The target was the P27 family phage terminase small subunit from Vibrio cholerae: MAKITAISSLENAPKTMEKHQIITGFYKELLQACEHIKTVTESDRIAAMMIAEQYFIYRHAFLSLFDQETGQPMVTYERIGDNGEPIIKPNPAIKVVDDTNKRIMAGLEQMGLTPKARKQVEKLEAEKESALLKFLKGD

The starting design was this helical minibinder: QPFARIFIKMMAGLLQDYRRIFKKRDGDEEIRREIREFLKSELKAFIENGAFSEEDIEEMKREAKSSGDSPEAEDIEELLSLL

In silico complex, binder last:
Amino acid sequence: MAKITAISSLENAPKTMEKHQIITGFYKELLQACEHIKTVTESDRIAAMMIAEQYFIYRHAFLSLFDQETGQPMVTYERIGDNGEPIIKPNPAIKVVDDTNKRIMAGLEQMGLTPKARKQVEKLEAEKESALLKFLKGD
Amino acid sequence: QPFARIFIKMMAGLLQDYRRIFKKRDGDEEIRREIREFLKSELKAFIENGAFSEEDIEEMKREAKSSGDSPEAEDIEELLSLL
């Protein structure tokens, strides 16, 4: 009898008909956030779409950490080695979750949407205003 | 503030997905505890990757409260309070 693994639970993940809803919904949220802090460029729209696609992958991979029948976390799985012996491996979805998390955060930083990015902009604007005031006073 | 809203939306999506798939098991205390530990771990990963300050975390808590009375927002606020 074939052994059932965590990889087979990925094949039973929810259908992709939610994919476009997740991507479009998050894309709109990102653009709305951008509109609050700057004039949105075409580069921002491209970045937002790329981040939204990463967010879909992130959500799908997060669900793959759980057994679809029991709801139990599956941190590891078992596969059969070349010699028929069992080999314990980490669930590949763990790496996908970690990688997409980092890509989402890096993308948000690039768009100026993280707290760190906003603090940097505020600092630069304060320095520019101070320099302008100094110029106007004849310093 | 825009980031806090984005962050709450991201985390709420995870909770919505889990509840949709495992609705029947929502009352299982062991499973609920395990999913909360994974969500807490993801929350810590986001905080680390984004280098969030205590002020940033407090803003996220305020955004979770202002997102209404959804069960997801309440869960996210509780998780943030455990940090």

The site was a largely hydrophobic, helical surface. The binder's first helix ran from the target's Leu113 and Pro115, past Phe26 and Tyr55, to Arg59 and Phe62. Its second helix lay against the target's Phe66, Tyr58 and Met105, and its third reached Lys119. All structures and binding effects described here were computational predictions, not measurements.

The first trial put lysine in place of the binder's Gly13, glycine in place of Tyr18 and phenylalanine in place of Leu39, and it ranked far lower than the start. Lys13 lay against the target's Arg59 without the backbone hydrogen bond glycine had made there. Gly18 gave up tyrosine's packing on Phe66, and Phe39 lost leucine's contact with Phe62. Any of these losses could have mattered, as could having two positive side chains together.

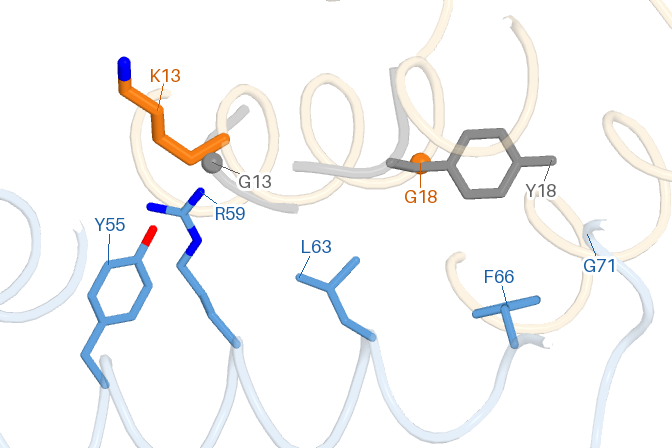
Lysine in place of Gly13 and glycine in place of Tyr18 near the target's Arg59 and Phe66, with old side chains gray, new ones orange and target residues blue. Each close-up shows one of several predicted models, with close polar atoms joined by dashes; a bond that most other predictions lack is treated as absent in the text.

With arginine in place of Leu14, in the first helix, the design came out behind in the prediction. Leucine had packed against the target's Tyr58, Arg59 and Phe62. Arginine kept both rings and hydrogen-bonded to Tyr58, but lost Arg59. The new bond apparently did not make up for losing leucine's fit.

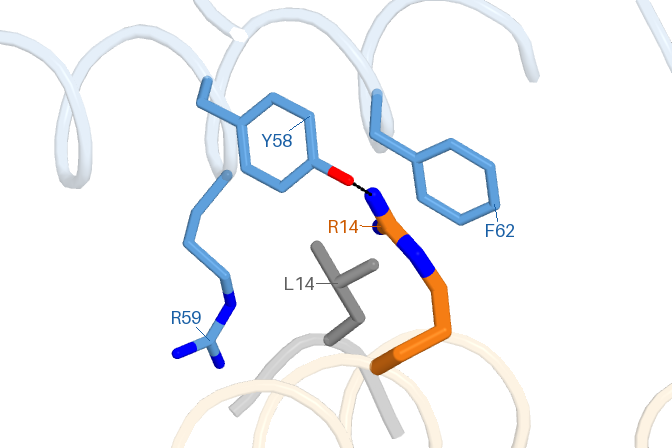
Arginine in place of Leu14, with the target's Tyr58, Arg59 and Phe62.

Next came isoleucine in place of Arg25, aspartate in place of Glu34 and asparagine in place of Phe38, which together ranked about level with the start. The binder's loop lost Arg25's hydrogen bonds to the target backbone at Glu69 and Thr70, and Asp34 only grazed Pro73. Asn38 kept just Phe66 from phenylalanine's broad hydrophobic patch, while the binder's Tyr18 gained Phe62. These lost contacts may have been worth less than they looked. The start remained the best design so far.

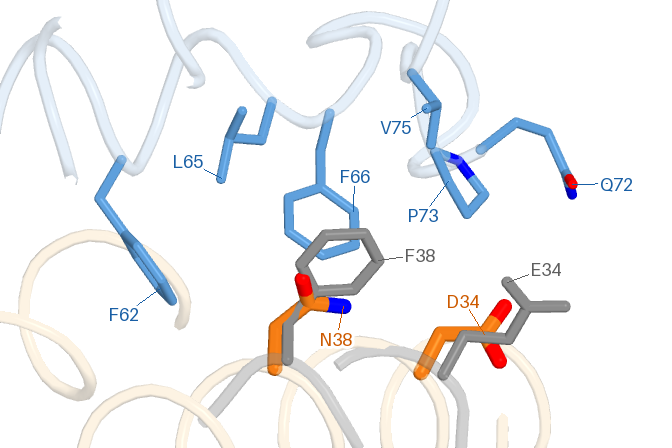
Asparagine in place of Phe38 and aspartate in place of Glu34, near the target's Phe62, Phe66 and Pro73.

Arginine in place of Met10, tryptophan in place of Leu14 and histidine in place of Phe46 made the modelled interface deteriorate sharply. The original side chains had covered the target's Phe26, Tyr55, Tyr58, Phe62 and Met105. The variant could not be placed on the target with confidence, so its contacts were unknown. Adding charge, bulk and polarity to this hydrophobic center at once was plausibly too much.

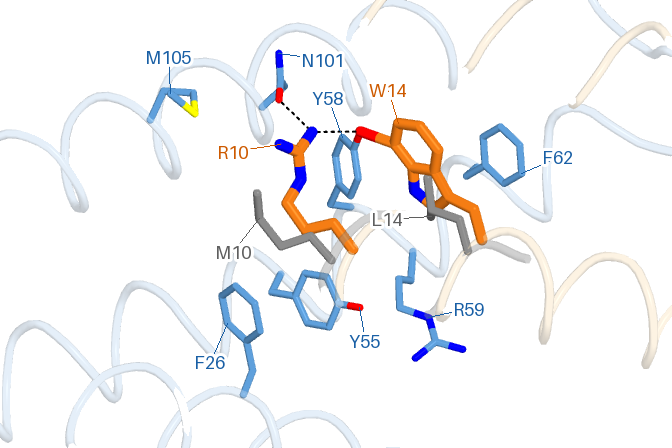
Arginine in place of Met10 and tryptophan in place of Leu14, with the target's Phe26, Tyr55, Tyr58 and Phe62.

A design with phenylalanine in place of Leu14, alanine in place of Asp17 and methionine in place of Phe22 was expected to be a much weaker binder. Phe14 kept the target's Tyr58 and Phe62 but not Arg59, which also lost its salt bridge to Asp17 and its hydrogen bond to the binder's Gly13 backbone. Met22 made no lasting contact where phenylalanine had met Phe66, Gln68 and Gly71. Releasing Arg59 was one likely cost.

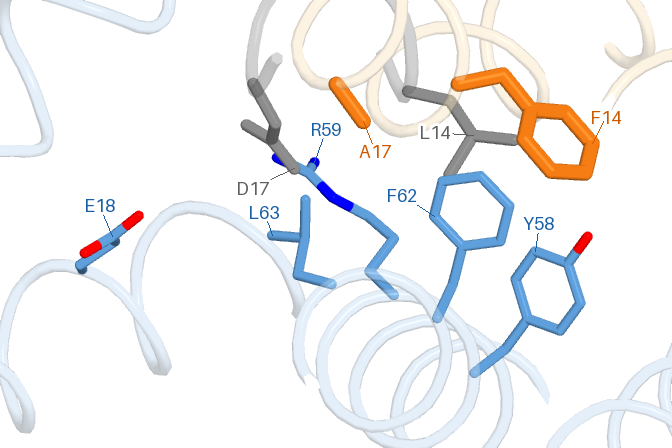
Phenylalanine in place of Leu14 and alanine in place of Asp17, around the target's Tyr58, Arg59 and Phe62.

Isoleucine in place of Leu14, glutamine in place of Glu34 and asparagine in place of Asp56 scored below the start. Even leucine's isomer failed to pack on the target's Arg59, suggesting that shape mattered at position 14 as well as hydrophobicity. Gln34 stayed on Pro73, while Asn56, in the third helix, lost both Pro115 and the salt bridge to Lys119.

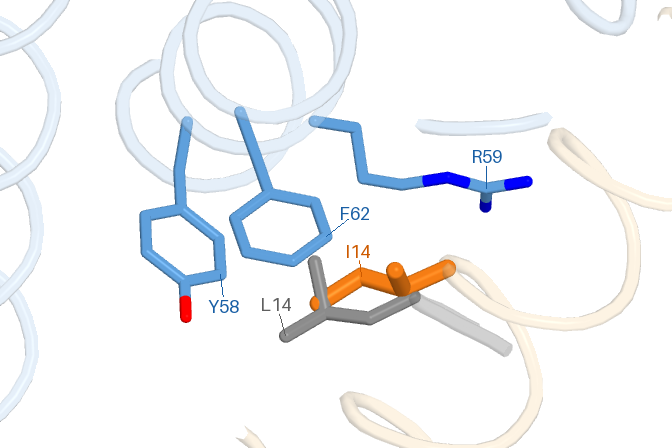
Isoleucine in place of Leu14, with the target's Tyr58, Arg59 and Phe62.

On its own, glutamine in place of Glu34 came out ahead in the prediction and became the best design so far. This second-helix residue packed on the target's Pro73 before and after, so the contacts did not explain the gain. The result did suggest that the previous trial had suffered from its swaps at position 14 or 56.

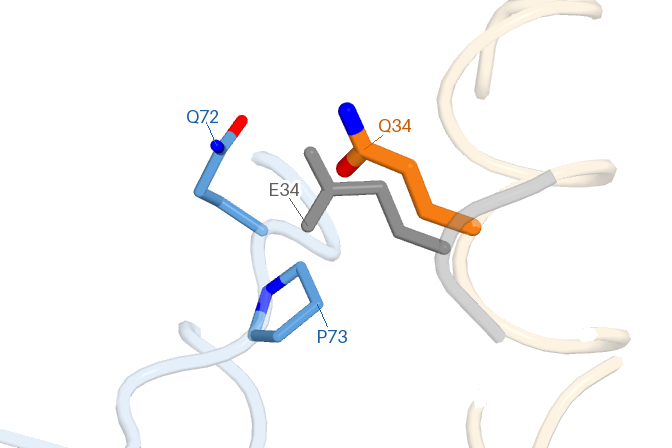
Glutamine in place of Glu34, beside the target's Gln72 and Pro73.

On that Gln34 background, tyrosine in place of Phe3, glutamate in place of Arg20 and glutamate in place of Asn49 ranked lower. Tyr3 kept the target's Leu113, Thr114 and Pro115 but left Met105 and Leu108. Arg20 had been near the like-charged Arg59, yet Glu20 found no stable partner. Glu49 lost asparagine's hydrogen bond to Asn101 and sat near the target's Glu109, a possible repulsion. The binder's Asp56 also lost its salt bridge.

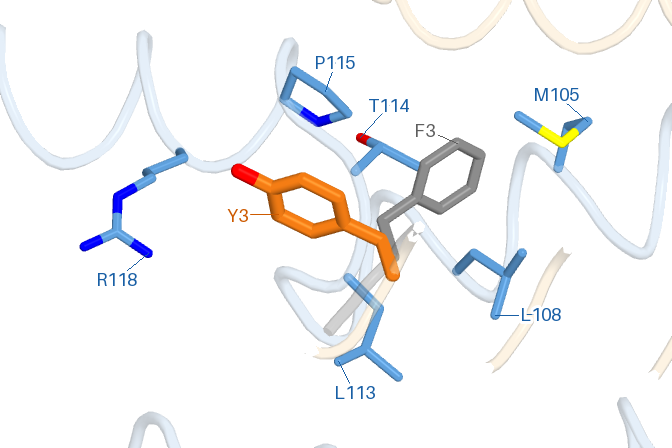
Tyrosine in place of Phe3, among the target's Met105, Leu108, Leu113 and Pro115.

The modelled interface also deteriorated with aspartate in place of Gln34, asparagine in place of Phe38 and isoleucine in place of Phe46. Asp34 hardly reached the target's Pro73, and Asn38 kept Phe66 but lost Phe62 and Leu65. Ile46 held Met105 without phenylalanine's reach to Tyr58 and Asn101. This trial gave up the favorable glutamine, so the drop could not be pinned on either lost ring.

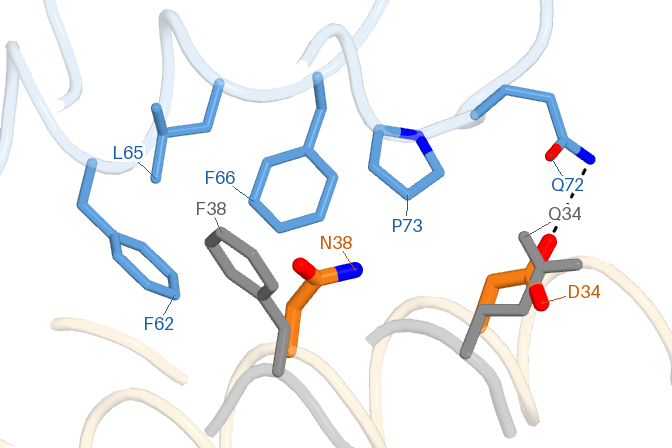
Asparagine in place of Phe38 and aspartate in place of Gln34, with the target's Phe62, Leu65, Phe66 and Pro73.

Arginine in place of Lys9, leucine in place of Ile35 and methionine in place of Asp56 together scored below the best design so far. Arg9 preserved the salt bridge to the target's Glu29 but not lysine's packing against it, and Leu35 stayed on Phe66. Met56 touched Pro115 but could not pair with Lys119. Both replacements for Asp56 thus removed that salt bridge in lower-ranked designs, though neither was tested alone.

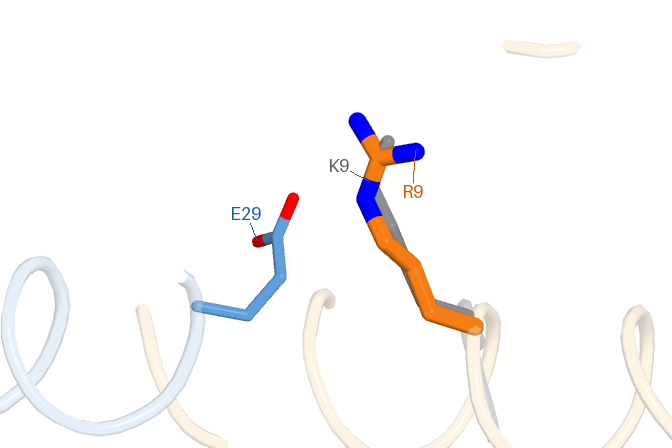
Arginine in place of Lys9, with the target's Glu29.

Tried alone, glutamate in place of Asn49 was expected to give a weaker binder. This second-helix position still packed on the target's Met105 but lost its hydrogen bond to Asn101, and the binder's Glu42 stopped packing on Tyr58. A charge is harder to shield from water than a neutral amide, which may have counted against it beside methionine.

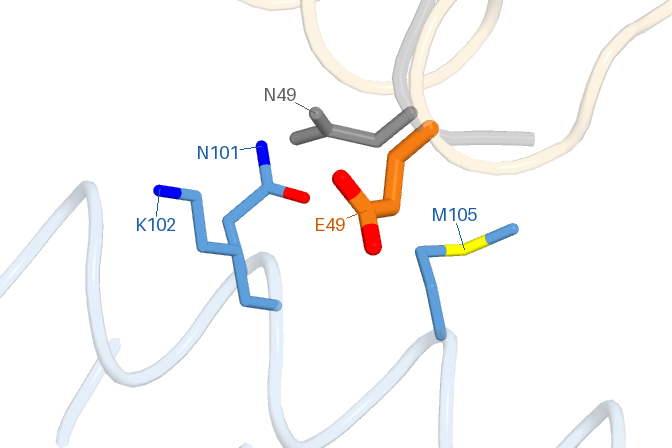
Glutamate in place of Asn49, near the target's Asn101, Lys102 and Met105.

Tyrosine in place of Phe3, valine in place of Phe38 and isoleucine in place of Phe46 improved the modelled interface, and all three joined Gln34 in the best design so far. Tyr3 traded the target's Met105 and Leu108 for Arg118, while the binder's Phe7 picked up the two vacated residues and Pro2 reached Ile37. Val38 kept only Phe62, and Ile46 only Met105. Smaller hydrophobic side chains on the second helix may have let the first settle better, but no swap could be credited individually.

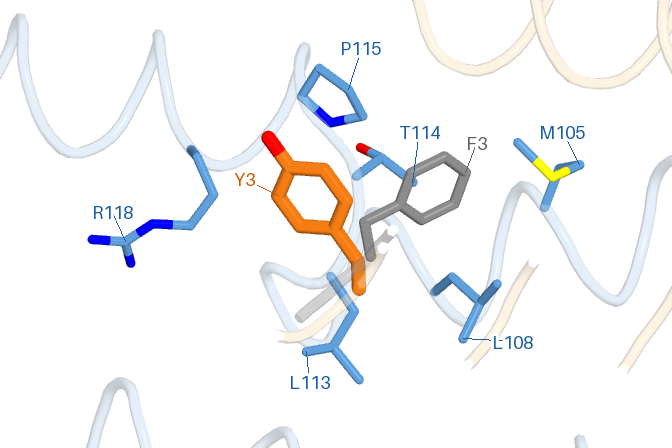
Tyrosine in place of Phe3, with the target's Leu113, Thr114, Pro115 and Arg118.

Glutamate in place of Asn49, repeated on this new background, again came out behind in the prediction. Here asparagine had only packed on the target's Met105, and glutamate kept that contact and added Lys102, without a salt bridge. A lost hydrogen bond therefore could not be the general explanation. An unpaired negative charge fitted every appearance of this swap better.

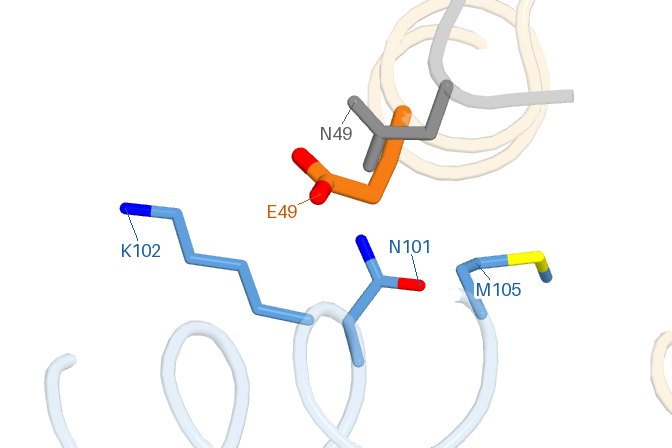
Glutamate in place of Asn49, with the target's Asn101, Lys102 and Met105.

With glutamate in place of Gln16, in the first helix, the design ranked lower. Glutamine had only brushed the target's Arg59, whereas glutamate formed a salt bridge with it. Elsewhere, the binder's Pro2 lost Ile37 and its Ile31 lost Gln72. Since the binder's Asp17 already paired with Arg59, a second acid may have added little.

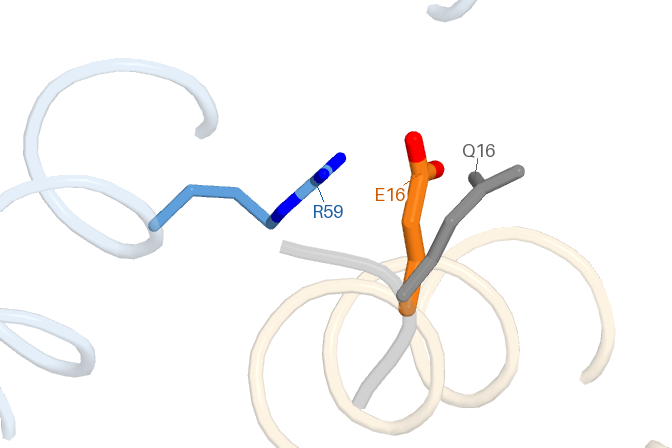
Glutamate in place of Gln16, beside the target's Arg59.

Leucine in place of Pro2, phenylalanine in place of Arg25 and lysine in place of Leu39 scored far below the best design so far. Leu2 lost the target's His36, and Phe25 packed along Glu69 to Gly71 but gave up the hydrogen bond to the Thr70 backbone. Lys39 left Phe62, and the binder's Tyr3 and Phe7 lost Arg118 and Leu108 respectively. Both replacements for Leu39 had now abandoned Phe62 in designs that fell steeply, which cast suspicion on that position without isolating it.

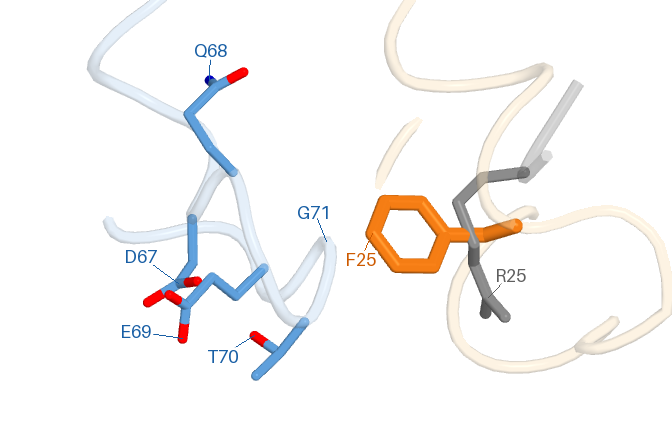
Phenylalanine in place of Arg25, along the target's loop from Asp67 to Gly71.

Tyrosine in place of Met10 made the modelled interface deteriorate. It kept methionine's packing on the target's Phe26, Tyr55, Tyr58 and Ile104, and added Met105 and a hydrogen bond to Asn101. On the binder's second helix, however, Ile31, Leu39 and Glu42 lost packing on Gln72, Phe62 and Tyr58 respectively. The rigid ring may have gained local contacts by displacing that helix.

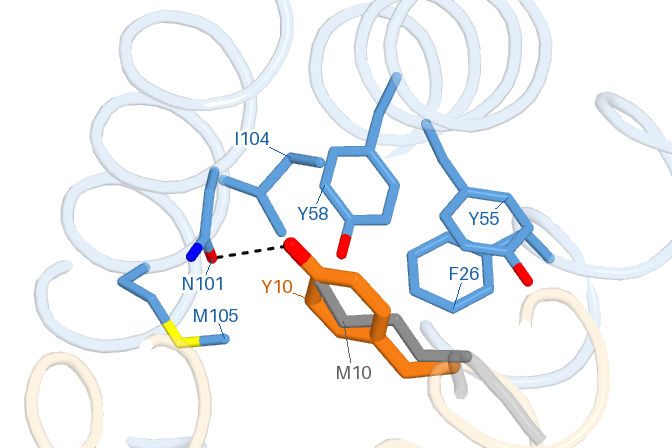
Tyrosine in place of Met10, among the target's Phe26, Tyr55, Tyr58, Asn101 and Ile104.

The best design overall carried Tyr3, Gln34, Val38 and Ile46. It ranked far higher than the start and had a confidently predicted interface: QPYARIFIKMMAGLLQDYRRIFKKRDGDEEIRRQIREVLKSELKAIIENGAFSEEDIEEMKREAKSSGDSPEAEDIEELLSLL

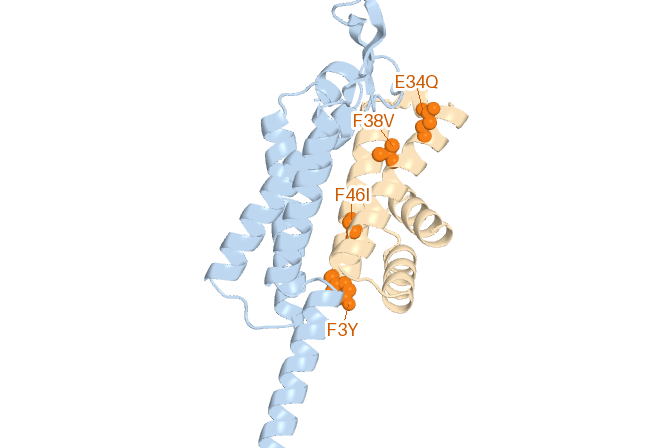
The whole final complex, with the target pale blue, the binder pale orange and side chains that differ from the start as orange spheres.

For this target, the predictions favored a hydrophobic first helix, with flexible methionine at binder position 10 against the target's Phe26 and Tyr55, and leucine at 14 against Tyr58, Arg59 and Phe62. Neutral glutamine beat glutamate at 34, and asparagine beat it at 49. Tyrosine at 3, valine at 38 and isoleucine at 46 were favored as a set.

With less direct support, the predictions favored keeping the binder's Gly13 and Asp17 at the target's Arg59, Tyr18 and Phe22 on Phe66, Leu39 on Phe62, and Asp56 paired with Lys119. They argued against arginine at 14, tyrosine at 10 and added acids at 16 or 49, all of which ranked lower even when they made new contacts.